# Fitting an antibody to molybdenum cofactor guanylyltransferase

How does an antibody grip a surface made largely of loops? This site on a betaproteobacterial molybdenum cofactor guanylyltransferase mixes exposed backbone, charges of both signs and small hydrophobic patches. A binder must cover the greasy parts while giving polar groups partners to replace the water they lose. All structures and outcomes here are computed, and experiments might disagree.

Target sequence: MIQREQITGLVLAGGRGSRMGGVDKGLQTLDGEPLVQHALRRIAPQVGSLMISANRHPEVYRGYGFPVLPDADTAYPGPLAGFLAGLLHCRTEWMATVPCDTPRFPEDLVATLAAAAGDARAVVAVTEEAGERQRQSVFCLLRADLHVDLAAYLGEGGRKIEWWLERQGCVDVLFDDVGAFFNANTLDELRRLGAA

Starting antibody Fv: VH: QVKLQQSGAEFVKAGASVKLSCKTSGYTITDAHMHWVKQSPGQGLEWIGEILPRHGAINYNQKFKGKATLTVDKSSSTAYMHLNSLTSEDSAVYYCTSAGIDSLSWGQGTTVTVSS VL: DIELTQSPLSLPVSLGDQASISCTSSQSLVDFRENSDLHWYLQKPGQSPKLLIYTASNRASGVPDRFSGSGSGTDFTLKISRVEAADLGIYFCSQSYDLPLTFGGGTKLEIK

Modelled complex:
Amino acid sequence: MIQREQITGLVLAGGRGSRMGGVDKGLQTLDGEPLVQHALRRIAPQVGSLMISANRHPEVYRGYGFPVLPDADTAYPGPLAGFLAGLLHCRTEWMATVPCDTPRFPEDLVATLAAAAGDARAVVAVTEEAGERQRQSVFCLLRADLHVDLAAYLGEGGRKIEWWLERQGCVDVLFDDVGAFFNANTLDELRRLGAA
Amino acid sequence: QVKLQQSGAEFVKAGASVKLSCKTSGYTITDAHMHWVKQSPGQGLEWIGEILPRHGAINYNQKFKGKATLTVDKSSSTAYMHLNSLTSEDSAVYYCTSAGIDSLSWGQGTTVTVSS
Amino acid sequence: DIELTQSPLSLPVSLGDQASISCTSSQSLVDFRENSDLHWYLQKPGQSPKLLIYTASNRASGVPDRFSGSGSGTDFTLKISRVEAADLGIYFCSQSYDLPLTFGGGTKLEIK
Repeated sequence: MIQREQITGLVLAGGRGSRMGGVDKGLQTLDGEPLVQHALRRIAPQVGSLMISANRHPEVYRGYGFPVLPDADTAYPGPLAGFLAGLLHCRTEWMATVPCDTPRFPEDLVATLAAAAGDARAVVAVTEEAGERQRQSVFCLLRADLHVDLAAYLGEGGRKIEWWLERQGCVDVLFDDVGAFFNANTLDELRRLGAA
Repeated sequence: QVKLQQSGAEFVKAGASVKLSCKTSGYTITDAHMHWVKQSPGQGLEWIGEILPRHGAINYNQKFKGKATLTVDKSSSTAYMHLNSLTSEDSAVYYCTSAGIDSLSWGQGTTVTVSS
Repeated sequence: DIELTQSPLSLPVSLGDQASISCTSSQSLVDFRENSDLHWYLQKPGQSPKLLIYTASNRASGVPDRFSGSGSGTDFTLKISRVEAADLGIYFCSQSYDLPLTFGGGTKLEIK
């Protein structure tokens, strides 16, 4: 059984890309607090230690009291560069990943992924809506030694998380609360529609 | 509702400086990021930089480092851009924009005309 | 810097025609959520730019459904199914994938 003390959480505050309007997503606010703060508060009780993946404004992110990791290699775009930096610095057997822009993710996310791991080296959250499954590919539990396979994948020109996870024979774990995986944009829109 | 009200047109001599303002209303200024954009004659658009009012962090386009300085006065909900050492190449319309998590608003623009 | 190339630069139309504008990026704009961070603006004469489409295909609030965006990665298209007089102006694509933020050169939609 994988214990929380064997797991390091990585909060993905945003790589070199940003969402609409060119903003640093992790530092945008929802309900008066930065998204990264929502995510850190939510995942801290689920893991034994924490790291933040960020390339912009590292001095601001360091103020939250956790290691801040830039991408391992700027030649590799996208979230897998953040995953690789995290895996290389991870001192526990497992690393759990969450994005900063999904502030309501399940409070039992990491425990549920850990319980389903078996002999797998990678576990990923999925949701189902209207009979269609959607892989929530940035919500993963990964063995730290996968840094070798990930570096090779990136060096071969691989970029997509989902294809890399398939290479690892990842285990899908269904979560029945789709709303827990709504991103901050969706949550803000729903509140505006409710206010109308 | 979100509103960005920019200061009026500026007519200045080369070598002078100007400070443009962008007053915000309809939201808390620390809940969004502020950007400045230059539109040159001939309609080219260039991003000058952004300021994150909650943290005071700033990103400049390298082309405008040394030319532009971005600040925010939280108490008056006003963003400022200071342009120094003006030349005719700085004659343009300058916009402020407010980028929230799921929103984007533009000011009406401020025309700066630099004469010899 | 990420370069955005728009085509055509000028697009004369008759009212009621379909219009199509392309934007090509020098590199992929796919972010970690697998959205393409490419946006479309319309600037009418004497006005500031206004957001039409965000993340390649999502209409901004209040934008009529005759506007549609498509594409992913590096190649993007904005379509107007039936051009109205209110649609005339200059269309810009922009990217928010990486700093500095950059814009396409613009496409002027005008009556022939």

HC and LC mark the binder's heavy and light chains, each numbered sequentially. Each trial is compared with the best design so far.

## The HC loops near target L27

Is HC H33E, in CDR-H1, likely to harm binding?

Result: No, it is predicted to help, and it is carried forward. The histidine lies against target V23, D24, L27 and Q28, hydrogen bonding to Q28. Glutamate keeps V23, hydrogen bonds to the D24 backbone and forms a salt bridge with target R56, as HC E50 now does too. These polar pairings plausibly outweigh the lost packing.

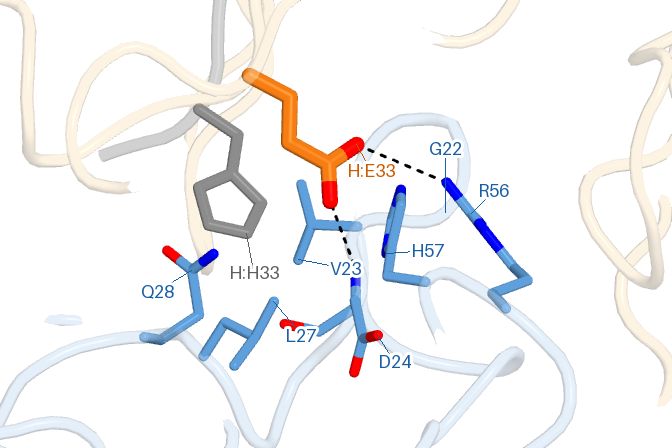
HC H33E near target V23, D24, Q28 and R56, with the old side chain gray, the new one orange and target residues blue. Dashes in these pictures mark polar contacts in a single prediction; some don't hold up in repeat predictions, and the text doesn't count them.

What does HC H55F, in CDR-H2, do to the interaction?

Result: It tightens the modelled interaction and is kept. Histidine touches target L27 and V60, while phenylalanine also reaches P34. All three are nonpolar, so a larger, greasier ring probably covers them better.

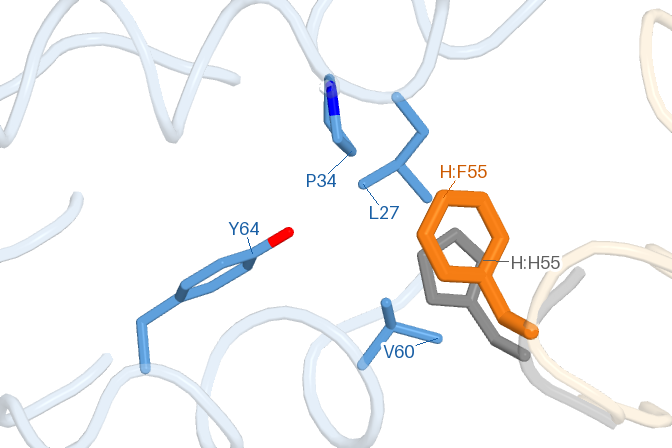
HC H55F beside target L27, P34, V60 and Y64.

## The LC loops and the interface margins

Is LC L99V, in CDR-L3, a stronger binder than the best design so far?

Result: No, it is predicted to be weaker, so leucine stays. Both side chains rest on target R56, but with valine the LC S96 backbone loses its hydrogen bond to that arginine, and HC N59 loses one to target E59. The shorter side chain may support R56 less well.

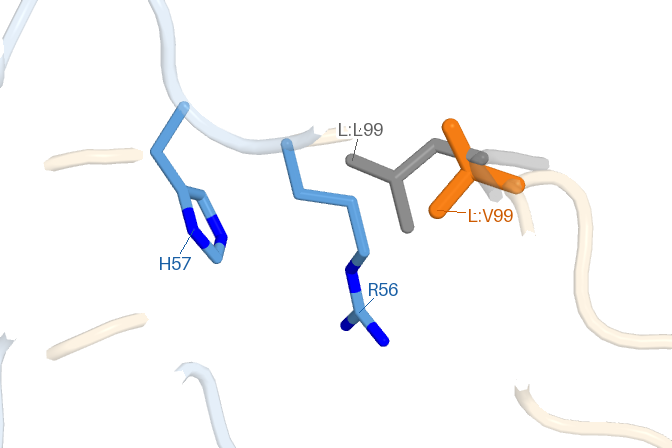
LC L99V beside target R56 and H57.

With LC R33P, in CDR-L1, does the antibody hold on as well as before?

Result: No, its predicted hold is poorer, and arginine stays. Arginine forms a salt bridge with target D101, hydrogen bonds to T102 and lies against P99 and N183. Proline only grazes other residues. A new salt bridge between LC D31 and target R16 apparently cannot make up the loss.

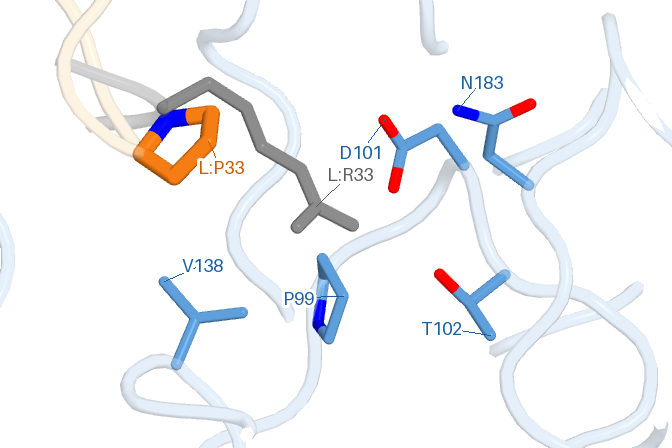
LC R33P near target P99, D101, T102 and N183.

Would HC P53S, in CDR-H2, make binding worse or better?

Result: Worse, the model predicts, so it is dropped. Neither residue touches the target consistently, and the contacts offer no clear explanation. Proline may help hold the loop's shape.

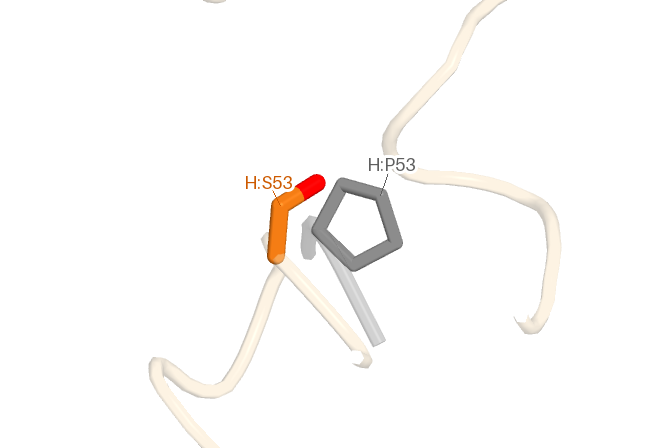
HC P53S, with no target residue close enough to draw.

## Around the target's glycine-rich loop

Does LC H39T, in CDR-L1, improve binding?

Result: No, predicted binding is about the same, and histidine stays. Histidine sits against target G21, which the smaller threonine only brushes. That contact seems to contribute little.

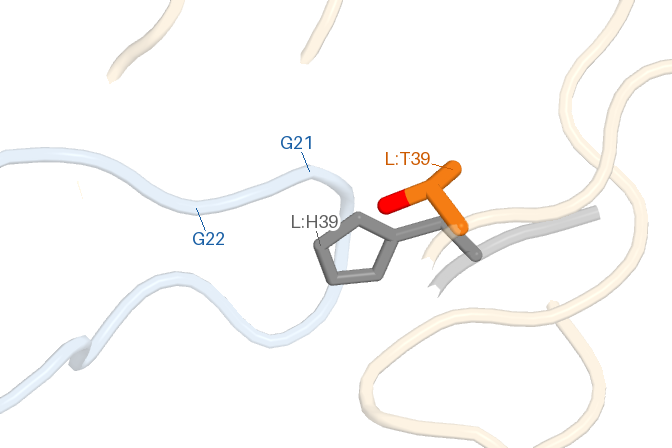
LC H39T beside target G21 and G22.

Is HC S103T, in CDR-H3, likely to be harmful?

Result: No, it is predicted to be neutral and is not adopted. Serine skims target M20, and threonine skims L187 as well. The added methyl group probably buries too little surface to matter.

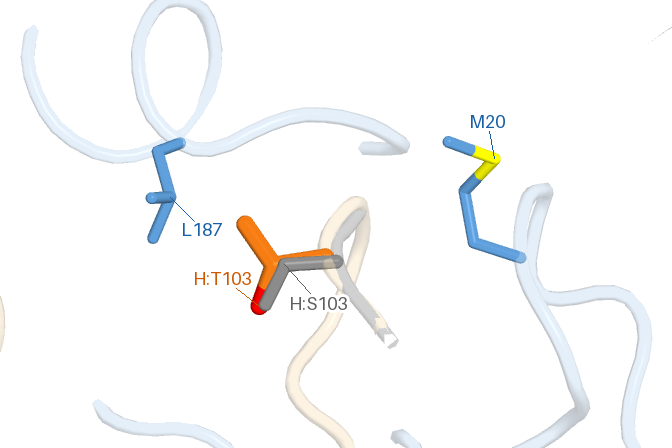
HC S103T near target M20 and L187.

What does LC R33M do to the interaction?

Result: It loosens the modelled interaction greatly and is discarded. Methionine is long and flexible like arginine, but loses the bonds to target D101 and T102 and makes only glancing contact with G15, P99 and D101. Together with the proline trial, this suggests that arginine's charged, hydrogen-bonding tip is what counts.

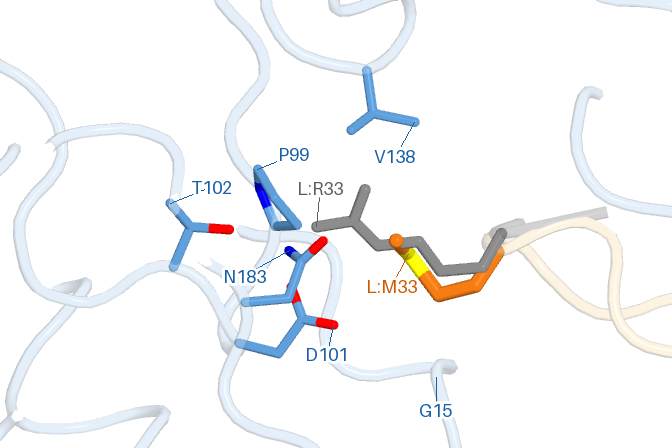
LC R33M near target P99, D101, T102 and N183.

Is the framework variant LC Y54T a stronger binder?

Result: No, it is expected to be weaker, so tyrosine stays. Both residues contact target S18 and R19, and threonine even adds a hydrogen bond to the S18 backbone. The ring's broader surface may be worth more than that bond.

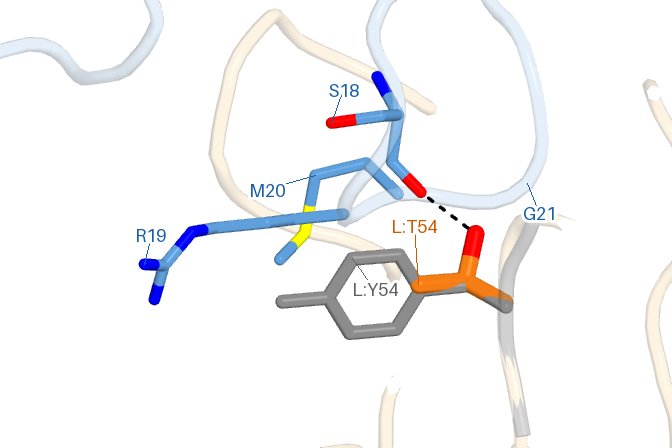
LC Y54T beside target S18, R19, M20 and G21.

With HC A99H, in CDR-H3, does the antibody hold on as well?

Result: Yes, about as well in the model, and alanine remains. Alanine grazes target V23, whereas histidine hydrogen bonds to the G22 backbone. HC I101 meanwhile loses contact with target K25, so gains and losses may cancel.

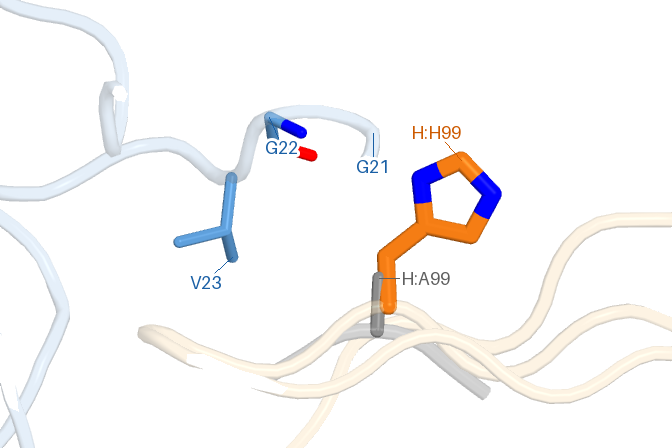
HC A99H near target G21, G22 and V23.

Would LC L101D, in CDR-L3, make binding worse or better?

Result: Neither, by prediction, so leucine stays. Leucine scarcely reaches target R56, while aspartate forms a salt bridge with it. The cost of stripping water from the new charge may offset that attraction.

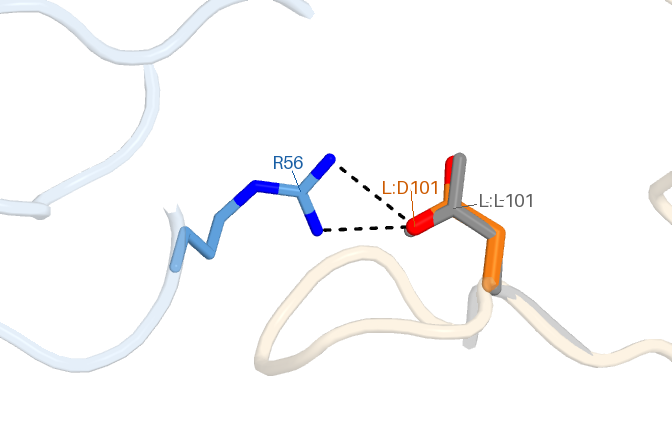
LC L101D beside target R56.

## The CDR-H2 and CDR-L1 surfaces

Does HC F55L improve binding?

Result: No, it is a large predicted step backward, and phenylalanine stays. Leucine keeps target L27 but loses P34 and V60. Hydrophobicity alone seems insufficient: even histidine reaches V60, and only phenylalanine spans the whole patch.

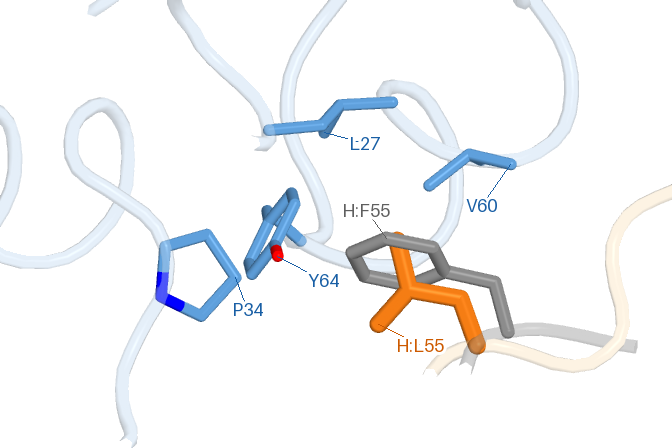
HC F55L beside target L27, P34, V60 and Y64.

Is HC A57L, in CDR-H2, likely to be harmful?

Result: Yes, it is predicted to be very harmful and is dropped. Alanine lightly touches target E59 and V60, while leucine presses on H57 and E59. HC N59 loses its hydrogen bond to target E59, HC I101 loses target K25 and T186, and HC D102 comes near the like-charged target D188. The extra bulk probably disturbs the wider fit.

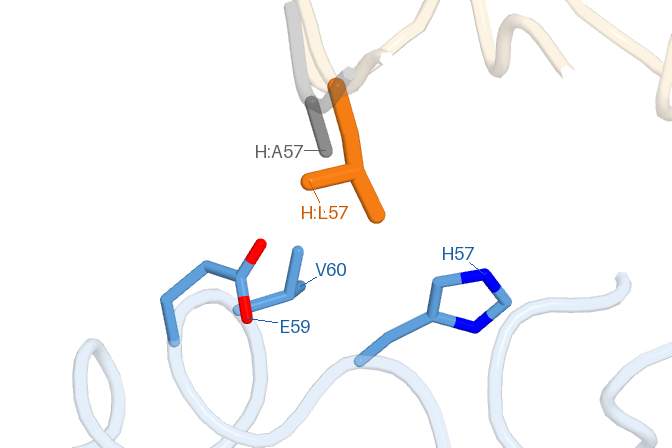
HC A57L near target H57, E59 and V60.

What does LC F32L, in CDR-L1, do to the interaction?

Result: It tightens the predicted interaction and is carried forward. Phenylalanine contacts target L12, G14, G15, P99 and V138, and leucine keeps only L12, G14 and V138. The contacts alone do not explain the gain, though leucine may fit this hydrophobic spot with less strain.

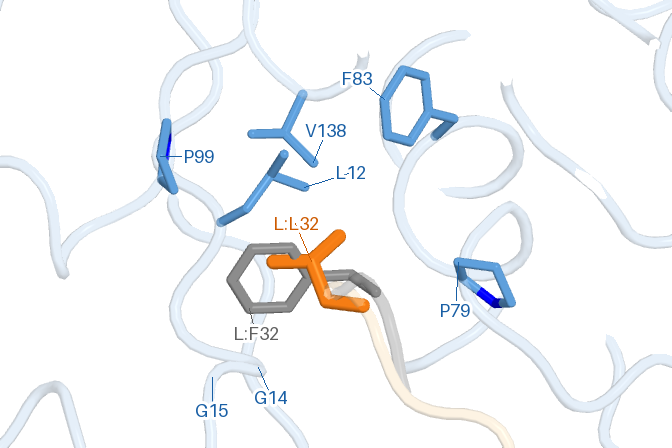
LC F32L among target L12, G14, G15, P99 and V138.

Is HC E50I, in CDR-H2, a stronger binder than the best design so far?

Result: No, it is predicted to be far weaker, so glutamate stays. Glutamate lies against target H57 and hydrogen bonds to it, whereas isoleucine merely brushes V23 and D24. The antibody shifts on the target, and HC I101 loses target K25, T186 and L187. The glutamate may therefore help set the binder's orientation.

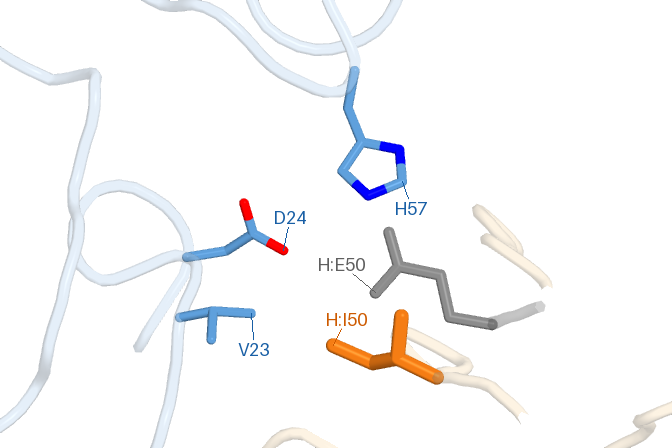
HC E50I near target V23, D24 and H57.

## The interface as a whole

The best design overall carries HC H33E + HC H55F + LC F32L. It is predicted to bind far better than the starting antibody, with a confidently modelled interface.

Final sequence: VH: QVKLQQSGAEFVKAGASVKLSCKTSGYTITDAEMHWVKQSPGQGLEWIGEILPRFGAINYNQKFKGKATLTVDKSSSTAYMHLNSLTSEDSAVYYCTSAGIDSLSWGQGTTVTVSS VL: DIELTQSPLSLPVSLGDQASISCTSSQSLVDLRENSDLHWYLQKPGQSPKLLIYTASNRASGVPDRFSGSGSGTDFTLKISRVEAADLGIYFCSQSYDLPLTFGGGTKLEIK

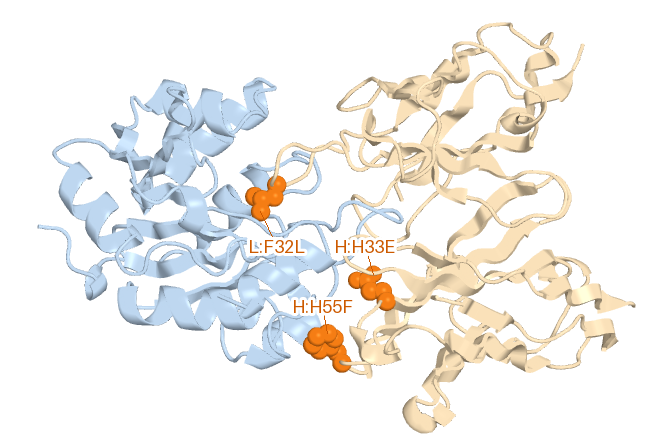
The final complex, with the target pale blue, the binder pale orange and side chains that differ from the start as orange spheres.

So what does this target want? The predictions favor polar partners at specific points: LC R33 for target D101 and T102, HC E50 for target H57, and HC E33 for the target D24 backbone. The salt bridges to target R56 seen in the first trial are absent from the final model, so they look less dependable.

For packing, they favor phenylalanine at HC 55 across target L27, P34 and V60, and leucine at LC 32 against target L12 and V138. They also prefer LC Y54 over target S18 and R19, and LC L99 on target R56. HC I101 contacts target K25, Q28 and the stretch around L187, though no trial tests it directly.

The predictions argue against nonpolar replacements for LC R33 or HC E50, bulk at HC 57, serine in place of HC P53, and trimming HC F55, LC Y54 or LC L99. An added hydrogen bond or salt bridge does not by itself bring a predicted gain.